# Side-chain swaps in a nanobody against a DUF3301 protein

The target is a DUF3301 domain-containing protein from Atopomonas. Its site combines a helix, strands and loops, with hydrophobic side chains lying among charged ones.

Target sequence: MNLSLGHVAAFLLLGCGVAWWMRASSLRQAALLAARRRCERLDVQLLDQTIALNQLRVRRGDNGRWYIQRIYRFEFSADGSDRYPGTVELRGARQGTITMAPHRMPE

Starting nanobody (VHH): QVQLAESGGGLVQPGGSLRLSCSASGGDDPIFLMGWYRQAPGKQRELVASIFDGGGTRTNYADSVKGRFTISRDNVEKRVYLEMNNLKPEDTAVYYCNAIDNDGKYWGQGTQVTVSS

The predicted pose of the binder on its target:
Amino acid sequence: MNLSLGHVAAFLLLGCGVAWWMRASSLRQAALLAARRRCERLDVQLLDQTIALNQLRVRRGDNGRWYIQRIYRFEFSADGSDRYPGTVELRGARQGTITMAPHRMPE
Amino acid sequence: QVQLAESGGGLVQPGGSLRLSCSASGGDDPIFLMGWYRQAPGKQRELVASIFDGGGTRTNYADSVKGRFTISRDNVEKRVYLEMNNLKPEDTAVYYCNAIDNDGKYWGQGTQVTVSS
């Protein structure tokens, strides 16, 4: 039994998992900042100061290259007593569309 | 840019009724929230009523006007209406139309509503 080889493989898998999680966390923070900036521009309040990943898809861009599309959901209030949905799209690491009050929430 | 035009304000006796209208023009994005705010002399602007149209229609009213005021919206004409019934002297204020779309928040010029004998 080669325990040394098994430990190396386990360490590499852990490292890859941590790297993936760190990138996902960084992208989530970027989406949150984008949502916060949009809410400030519209003079509405981002509720709970949180954002959640709603969809993750692999898409093909207009240039023919593949990218990972992430759709995050947030909520905002216009007068402090209401709650409305919004979404932030990230195309890979780039900010895509921010939609306030979409008629359909992305799946 | 979205432009808002209010109409329907005026002088009315206590217990009377008025219907405010606000039409929106311009802009390419759907307006997801429309409503009415009011500001009496020496007071802060306050929400009167709002109507949301995003994934279903929802209305929101200030406690002081519940049961007396009704907000409605014509999505085809991009108009919002405020039916004000049983008006009281404390309802005297400048009423402002408000709209929010994906690009910005917009205000009308205001229309005066005066409730006096």
């Amino acid at each position: 039994m080669n325990l040394s080889l098994g430990h190396v493989a386990a360490f590499l898998l852990l490292g890859c998992g941590v790297a993936w999680w760190m990138r996902a966390s960084s992208l989530r923070q970027a989406a949150l900042l984008a949502a916060r900036r949009r809410c400030e521009r519209l003079d509405v309040q981002l509720l709970d100061q949180t954002i959640a990943l709603n969809q993750l898809r692999v898409r093909r861009g207009d240039n023919g290259r593949w990218y990972i599309q992430r759709i995050y959901r947030f909520e905002f209030s216009a007068d402090g007593s209401d709650r409305y949905p919004g979404t932030v799209e990230l195309r890979g690491a780039r900010q895509g569309t921010i939609t306030m009050a979409p008629h359909r929430m992305p799946e | 840019q979205v432009q808002l035009a209010e109409s329907g304000g005026g002088l009315v006796q206590p217990g009377g009724s008025l219907r405010l209208s606000c039409s929106a023009s311009g802009g390419d994005d759907p307006i997801f929230l429309m409503g009415w705010y009011r500001q009496a002399p020496g007071k802060q602007r306050e929400l009167v009523a709002s109507i949301f149209d995003g994934g279903g229609t929802r209305t929101n009213y200030a406690d002081s006007v519940k049961g007396r005021f009704t907000i409605s919206r014509d999505n085809v004409e991009k108009r919002v209406y405020l039916e004000m019934n049983n008006l009281k002297p404390e309802d005297t204020a400048v009423y402002y139309c408000n709209a929010i779309d994906n690009d910005g928040k917009y205000w009308g010029q205001g229309t005066q509503v005066t409730v006096s004998s």

All structures and changes in binding here come from computation, not measurement. Numbering is sequential along each chain, with no antibody scheme, and every swap is in the binder.

## Trial 1: Asp53→His and Thr57→Ile

Could these CDR2 swaps boost affinity for the target?

Result: Yes, they are predicted to boost binding. Binder Asp53 only grazes target His103, and His53, Thr57 and Ile57 have no lasting target contact, so the contacts do not explain the gain. Both swaps carry forward.

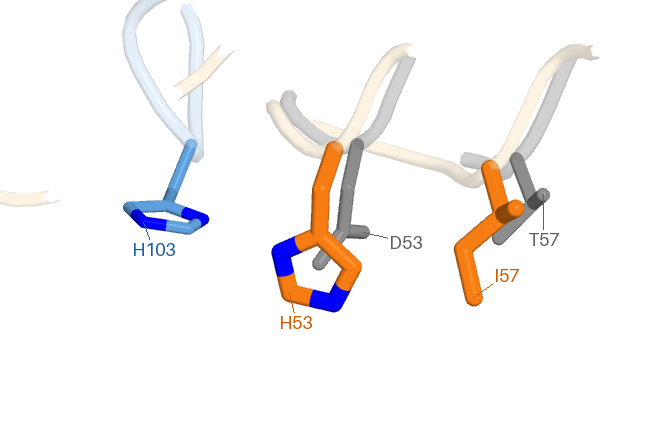
Asp53→His and Thr57→Ile with target His103, showing old side chains in gray, new ones in orange and target residues in blue. The close-ups each come from a single predicted structure, whose polar contacts are dashed; the discussion ignores those that don't recur across predictions.

## Trial 2: Gly54→Ala and Ile100→Tyr

Does this pair favour or disfavour binding?

Result: It favours predicted binding. In CDR2, Ala54 rests against target Ala101, which glycine only brushes. In CDR3, Tyr100 turns light contacts with target Val44 and Ala78 into packing. Elsewhere, binder Phe32 gains target Leu42, while binder Lys105 loses some contact with target Asp43. Fuller hydrophobic packing may explain the gain, and both swaps are kept.

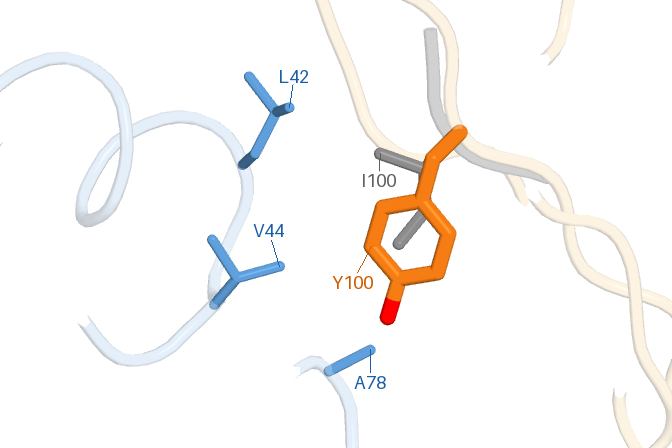
Ile100→Tyr with target Leu42, Val44 and Ala78.

## Trial 3: Asn102→Gln and Lys105→Arg

Consider these CDR3 swaps. Do they raise, lower or preserve binding?

Result: They lower it in the model. The longer Gln102 lies against target Thr99 and Met100 but gives up asparagine's hydrogen bonds to target Arg38 and Ile98. Arg105 retains the salt bridge to target Asp43. Binder Phe32 and Arg58 also lose some packing, which may contribute. The pair is set aside.

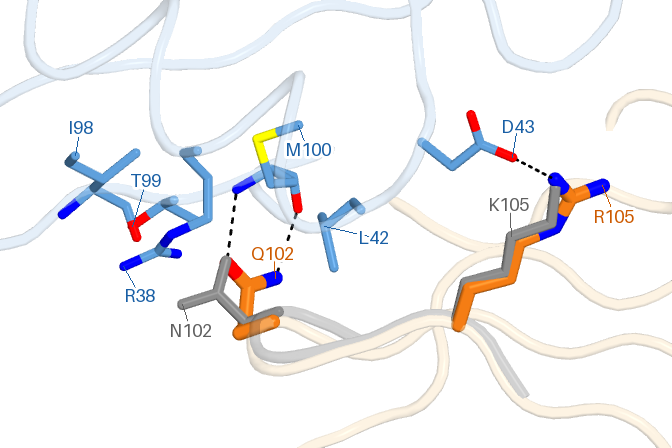
Asn102→Gln and Lys105→Arg with target Arg38, Asp43, Ile98 and Met100.

## Trial 4: Arg58→His and Asn102→Phe

After these swaps, how well does the nanobody bind?

Result: Far less well than the best design so far, by prediction. Arg58 in CDR2 hydrogen-bonds to the backbone of target Arg83 and leans on target Tyr84. Histidine has less reach, and the Phe102 ring cannot replace asparagine's side-chain hydrogen bonds. Either could matter, but the variant has no reliable pose and is dropped.

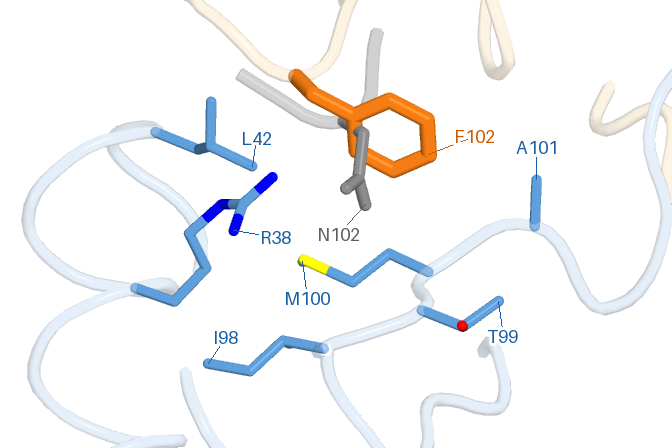
Asn102→Phe with target Arg38, Ile98 and Met100.

## Trial 5: Phe32→Val and Gly104→Tyr

Should these swaps go into affinity maturation?

Result: No; they greatly undermine computed binding, leaving the pose uncertain. Phe32 in CDR1 nestles among target Leu42, Phe76, Met100 and Ala101. Valine may underfill this hydrophobic patch, while Tyr104 in CDR3 may crowd target Leu42, which glycine just skims.

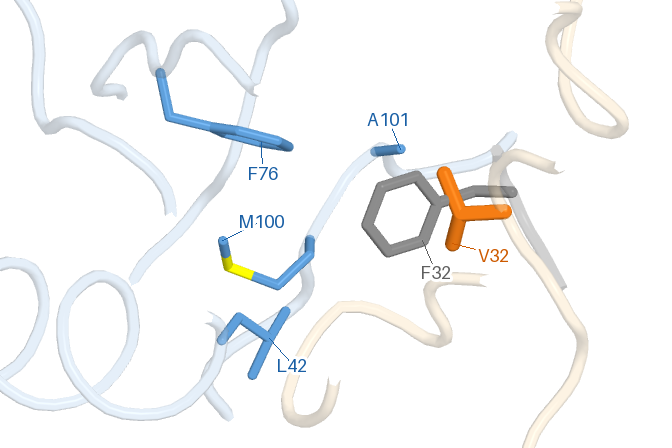
Phe32→Val, laid onto the earlier pose, with target Leu42, Phe76, Met100 and Ala101.

## Trial 6: Asp101→Glu and Lys105→Gln

Could you say whether this CDR3 change is favourable for binding?

Result: No, it is predicted to be strongly unfavourable. Binder Asp101 hardly meets target Leu42, but Lys105 forms a salt bridge with target Asp43 that neutral glutamine cannot make. That loss is a plausible cause, though the new contacts are unclear. Neither swap is kept.

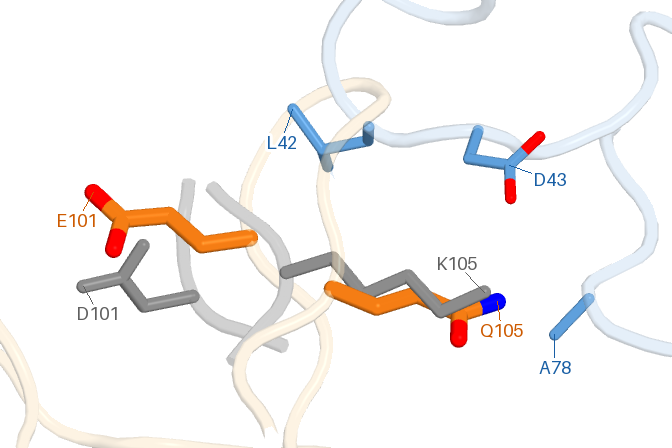
Asp101→Glu and Lys105→Gln, laid onto the earlier pose, with target Leu42 and Asp43.

## Trial 7: Ser50→Glu and Phe52→Leu

Could these CDR2 swaps strengthen binding?

Result: No, they are expected to reduce it sharply. Binder Phe52 presses against target Tyr84 and Ala101, while Ser50 brushes that tyrosine. Leucine offers less surface, and glutamate may be repelled by target Asp79 and Asp82. No dependable pose emerges, and both are discarded.

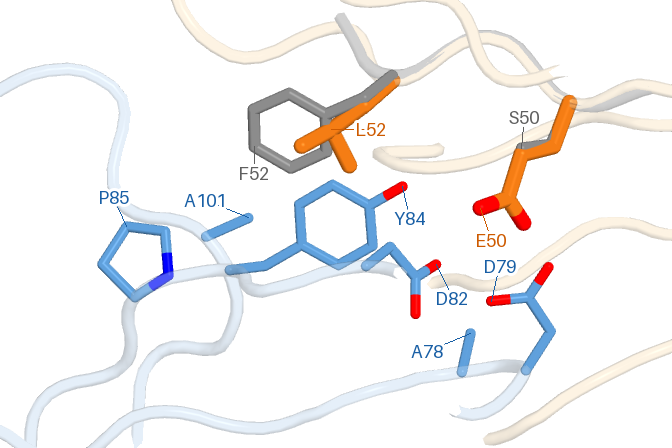
Ser50→Glu and Phe52→Leu, laid onto the earlier pose, with target Asp79, Asp82, Tyr84 and Ala101.

## Trial 8: Asp29→Ser and Arg58→Tyr

Is binding favoured or disfavoured by this pair?

Result: It is heavily disfavoured in the model, which cannot place the variant reliably. Asp29 in CDR1 has no stable target contact, so suspicion falls on losing arginine's hold on target Arg83 and Tyr84. The pair is dropped.

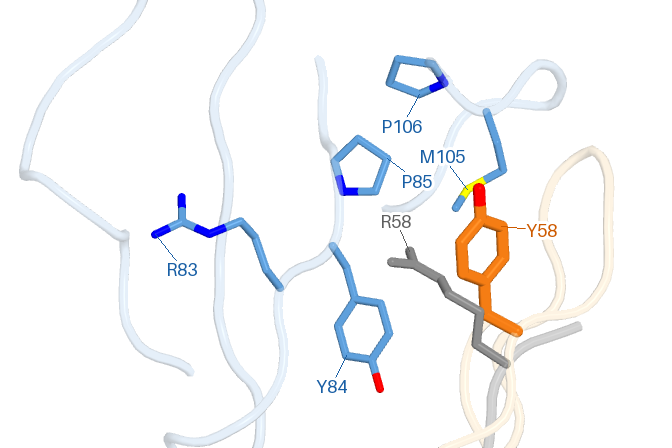
Arg58→Tyr with target Arg83, Tyr84 and Pro85.

## Trial 9: Phe52→Leu, Ala54→Gly and Lys105→Arg

Consider these swaps together. Do they raise, lower or preserve binding?

Result: They greatly lower predicted binding. Leu52 still meets target Tyr84, but both it and Gly54 lose target Ala101. Arg105 preserves the salt bridge, while binder Asn102 loses its bond to target Ile98. Uncovering target Ala101 may be part of the cost. The best design so far stands.

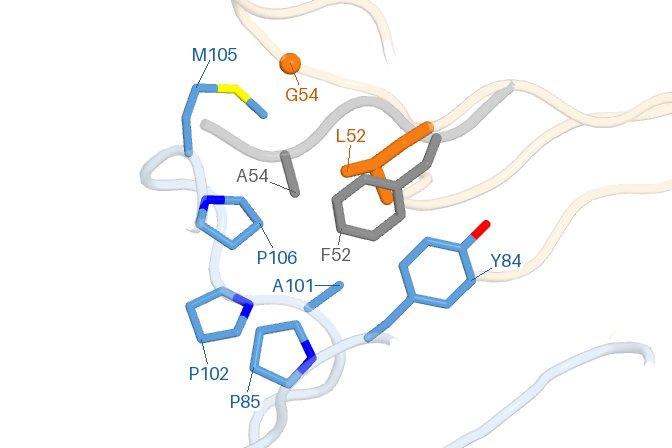
Phe52→Leu and Ala54→Gly with target Tyr84 and Ala101.

## Trial 10: Tyr100→Ile, Asn102→Gln and Lys105→Arg

After these CDR3 swaps, how well does the nanobody bind?

Result: Probably better than before, according to the model. Ile100 packs against target Leu42 instead of Val44 and Ala78. Gln102 loses the bonds to target Arg38 and Ile98 but both bonds to and rests on target Met100. Arg105 trades the salt bridge for packing against target Leu42 and Asp43 and hydrogen bonds to the target backbone at Asp43 and Ala78. Framework Tyr37 gains contact with target Asp79.

Only Tyr100→Ile separates this variant from Trial 3, so isoleucine suits this combination better, perhaps by leaving arginine room. All three swaps carry forward.

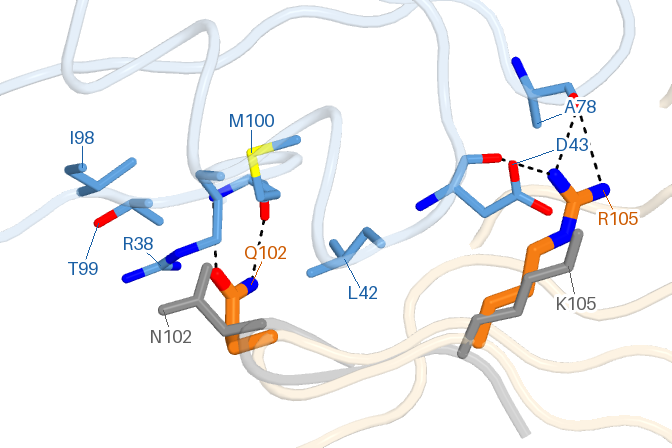
Asn102→Gln and Lys105→Arg with target Leu42, Asp43, Ala78 and Met100.

## Trial 11: Phe32→Trp, Ala54→Tyr and Arg105→Trp

Do these swaps belong in affinity maturation?

Result: No; predicted binding falls steeply, with no trustworthy pose. Binder Phe32 and Ala54 already sit against target Ala101, so larger side chains may not fit. Trp105 is also unlikely to reproduce arginine's bonds to the target backbone.

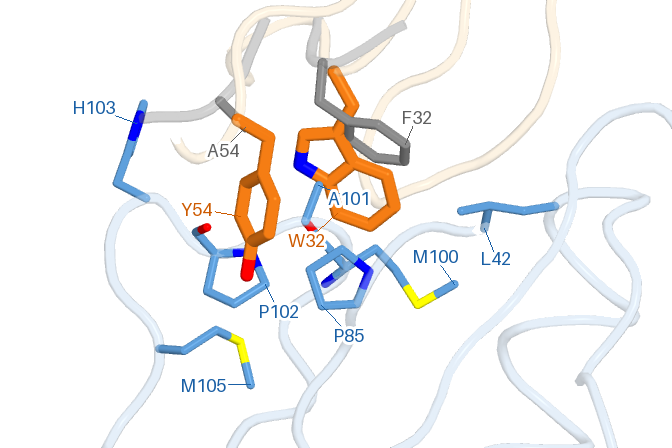
Phe32→Trp and Ala54→Tyr, laid onto the earlier pose, with target Leu42, Met100 and Ala101.

## Trial 12: Ala54→Gly and Gly104→Ala

Would you call this change favourable for binding?

Result: It is predicted to be about neutral. Gly54 exchanges packing against target Ala101 for a backbone hydrogen bond to target His103. Ala104, like glycine, only grazes target Leu42, and the backbone of binder Asp103 gains a bond to target Arg41. Gains and losses may cancel, and the best design so far is unchanged.

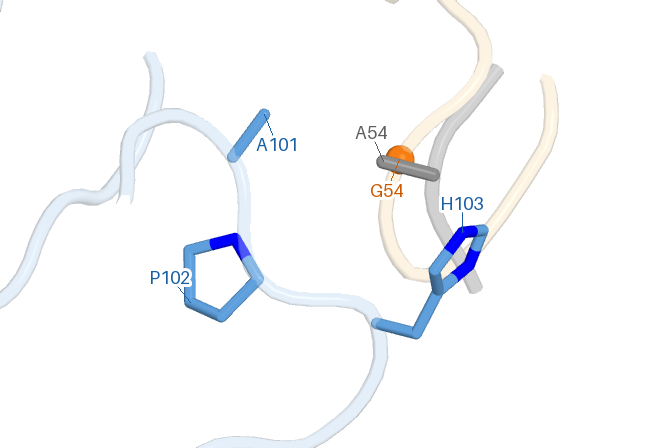
Ala54→Gly with target Ala101, Pro102 and His103.

## Trial 13: Phe52→Tyr, Arg58→Lys and Arg105→Gln

Could this combination boost affinity?

Result: No, computed affinity drops greatly, and the pose is unresolved. Tyr52 adds a hydroxyl where phenylalanine meets target Tyr84 and Ala101. Lys58 and Gln105 lack arginine's guanidinium group, possibly weakening bonds to the target backbone. None can be blamed alone, and none is kept.

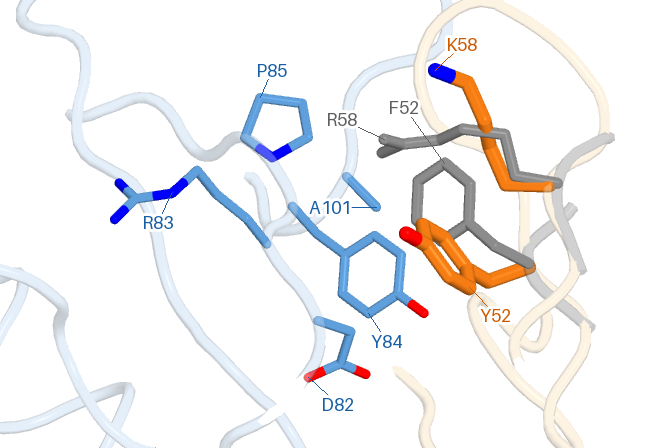
Phe52→Tyr and Arg58→Lys, laid onto the earlier pose, with target Arg83, Tyr84 and Ala101.

## Trial 14: Phe52→Ile, Gly55→Asn and Gly104→Glu

Do these swaps favour or disfavour binding?

Result: They strongly disfavour modelled binding. Ile52 removes the ring facing target Tyr84, Asn55 may disturb glycine's backbone bond to target His103, and Glu104 could put charge beside target Leu42. Without a credible pose, these remain guesses. All are discarded.

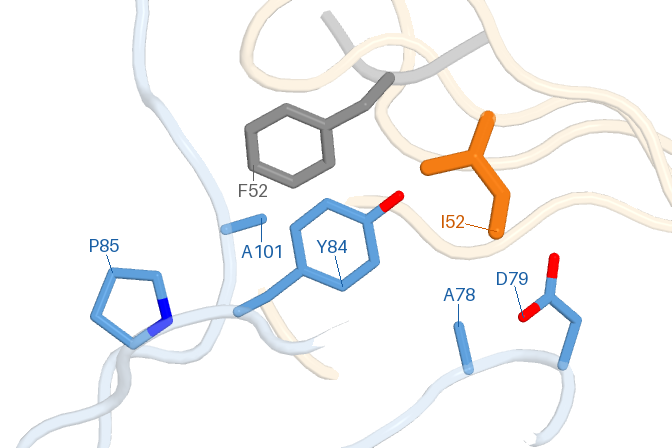
Phe52→Ile with target Tyr84, Pro85 and Ala101.

## Trial 15: Ser50→Ala and Gly55→Leu

Consider this CDR2 pair. Does it raise, lower or preserve binding?

Result: It lowers predicted binding. Ala50 loses serine's faint contact with target Tyr84. Leu55 reaches target Pro85, His103 and Arg104 but lacks glycine's backbone bond to that histidine. The added packing may not repay these losses, and neither swap stays.

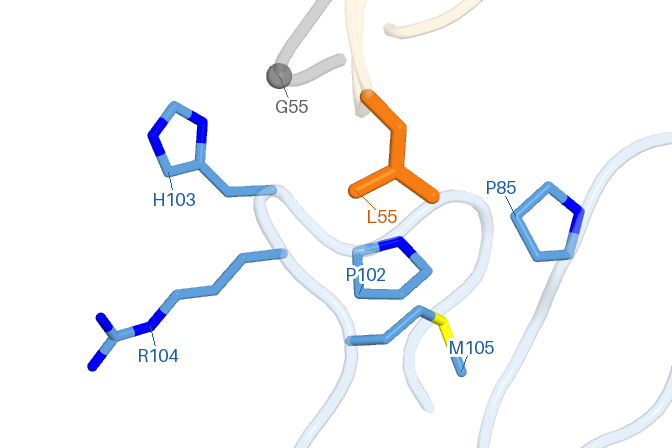
Gly55→Leu with target Pro85, His103 and Arg104.

## Trial 16: Phe32→Val and Arg58→Ser

With these swaps, how well does the nanobody bind?

Result: It is expected to bind far less well. The shorter side chains probably surrender both phenylalanine's packing around target Phe76 and arginine's reach to target Arg83 and Tyr84. The variant cannot be placed with confidence and is dropped.

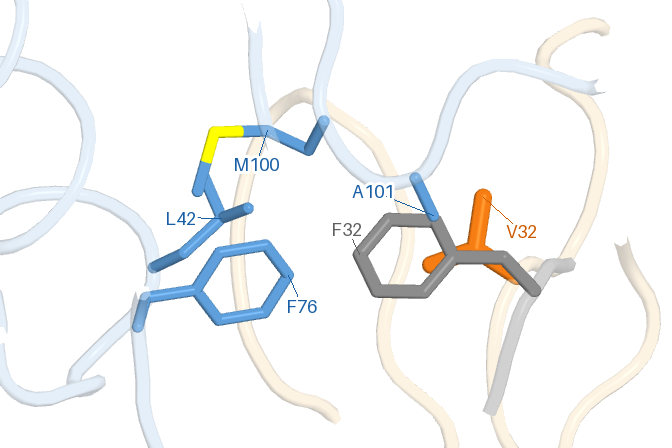
Phe32→Val, laid onto the earlier pose, with target Leu42, Phe76, Met100 and Ala101.

## Trial 17: Leu33→Lys and Arg105→Asn

Should this pair go into affinity maturation?

Result: No; it severely undermines predicted binding, and the new contacts are uncertain. Leu33 in CDR1 lies against target Tyr84, where a charge may be costly to bury. Asn105 is probably too short to bridge target Asp43 and Ala78 as arginine does.

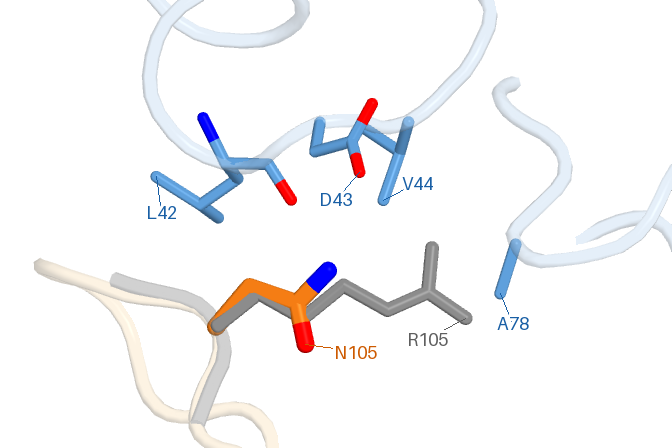
Arg105→Asn, laid onto the earlier pose, with target Leu42, Asp43 and Ala78.

## Trial 18: Leu33→Tyr, Phe52→Gly and Gly104→Lys

Could you say whether these swaps are favourable for binding?

Result: No, the prediction is highly unfavourable, with no convincing pose. Binder Leu33 and Phe52 both contact target Tyr84, so enlarging one and stripping the other may spoil that fit. Lys104 could also crowd target Leu42. None carries forward.

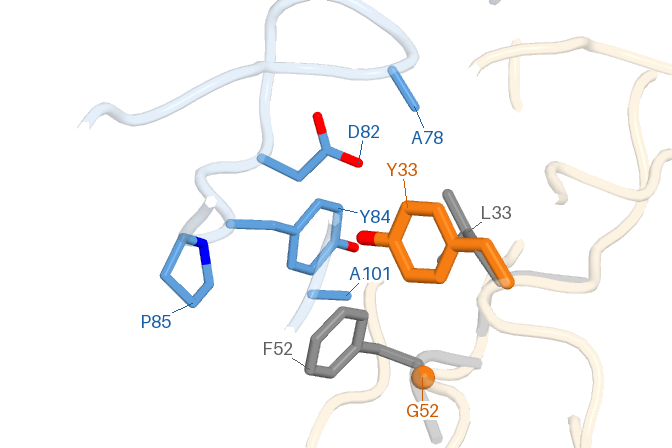
Leu33→Tyr and Phe52→Gly, laid onto the earlier pose, with target Tyr84 and Ala101.

## What this target wants from a binder

The overall best design comes from Trial 10 and carries Asp53→His, Gly54→Ala, Thr57→Ile, Asn102→Gln and Lys105→Arg. It is predicted to bind far better than the start, with moderate confidence in its interface.

Final sequence: QVQLAESGGGLVQPGGSLRLSCSASGGDDPIFLMGWYRQAPGKQRELVASIFHAGGIRTNYADSVKGRFTISRDNVEKRVYLEMNNLKPEDTAVYYCNAIDQDGRYWGQGTQVTVSS

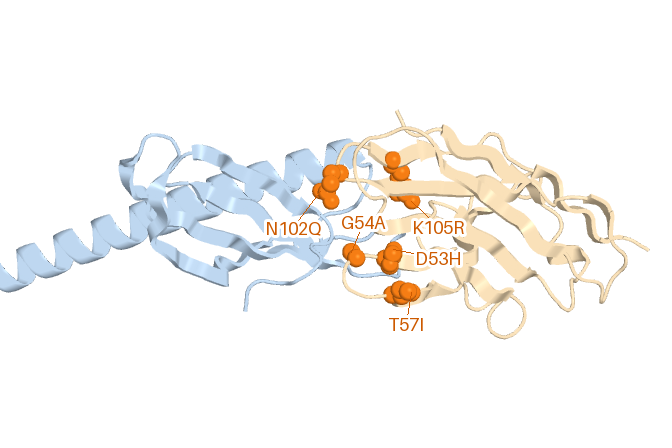
The final complex, with the target pale blue, the binder pale orange and side chains that differ from the start as orange spheres.

The predictions favour keeping binder Phe32 against target Leu42, Phe76, Met100 and Ala101, and binder Leu33, Phe52 and Arg58 around target Tyr84. Every variant replacing any of these four fares far worse, although each also carries other swaps. Framework Tyr37 and Leu47 add packing against target Asp79, and framework Asn60 bonds to target Ser81.

In CDR3, the predictions favour hydrophobic Ile100 together with Gln102 and Arg105, long hydrogen-bond donors that reach the target backbone. At binder positions 54, 55 and 104, they favour small residues. With the same caution about combined swaps, they argue against bulk at those three positions, added charge at 33, 50 or 104, and losing the positive side chain at 105.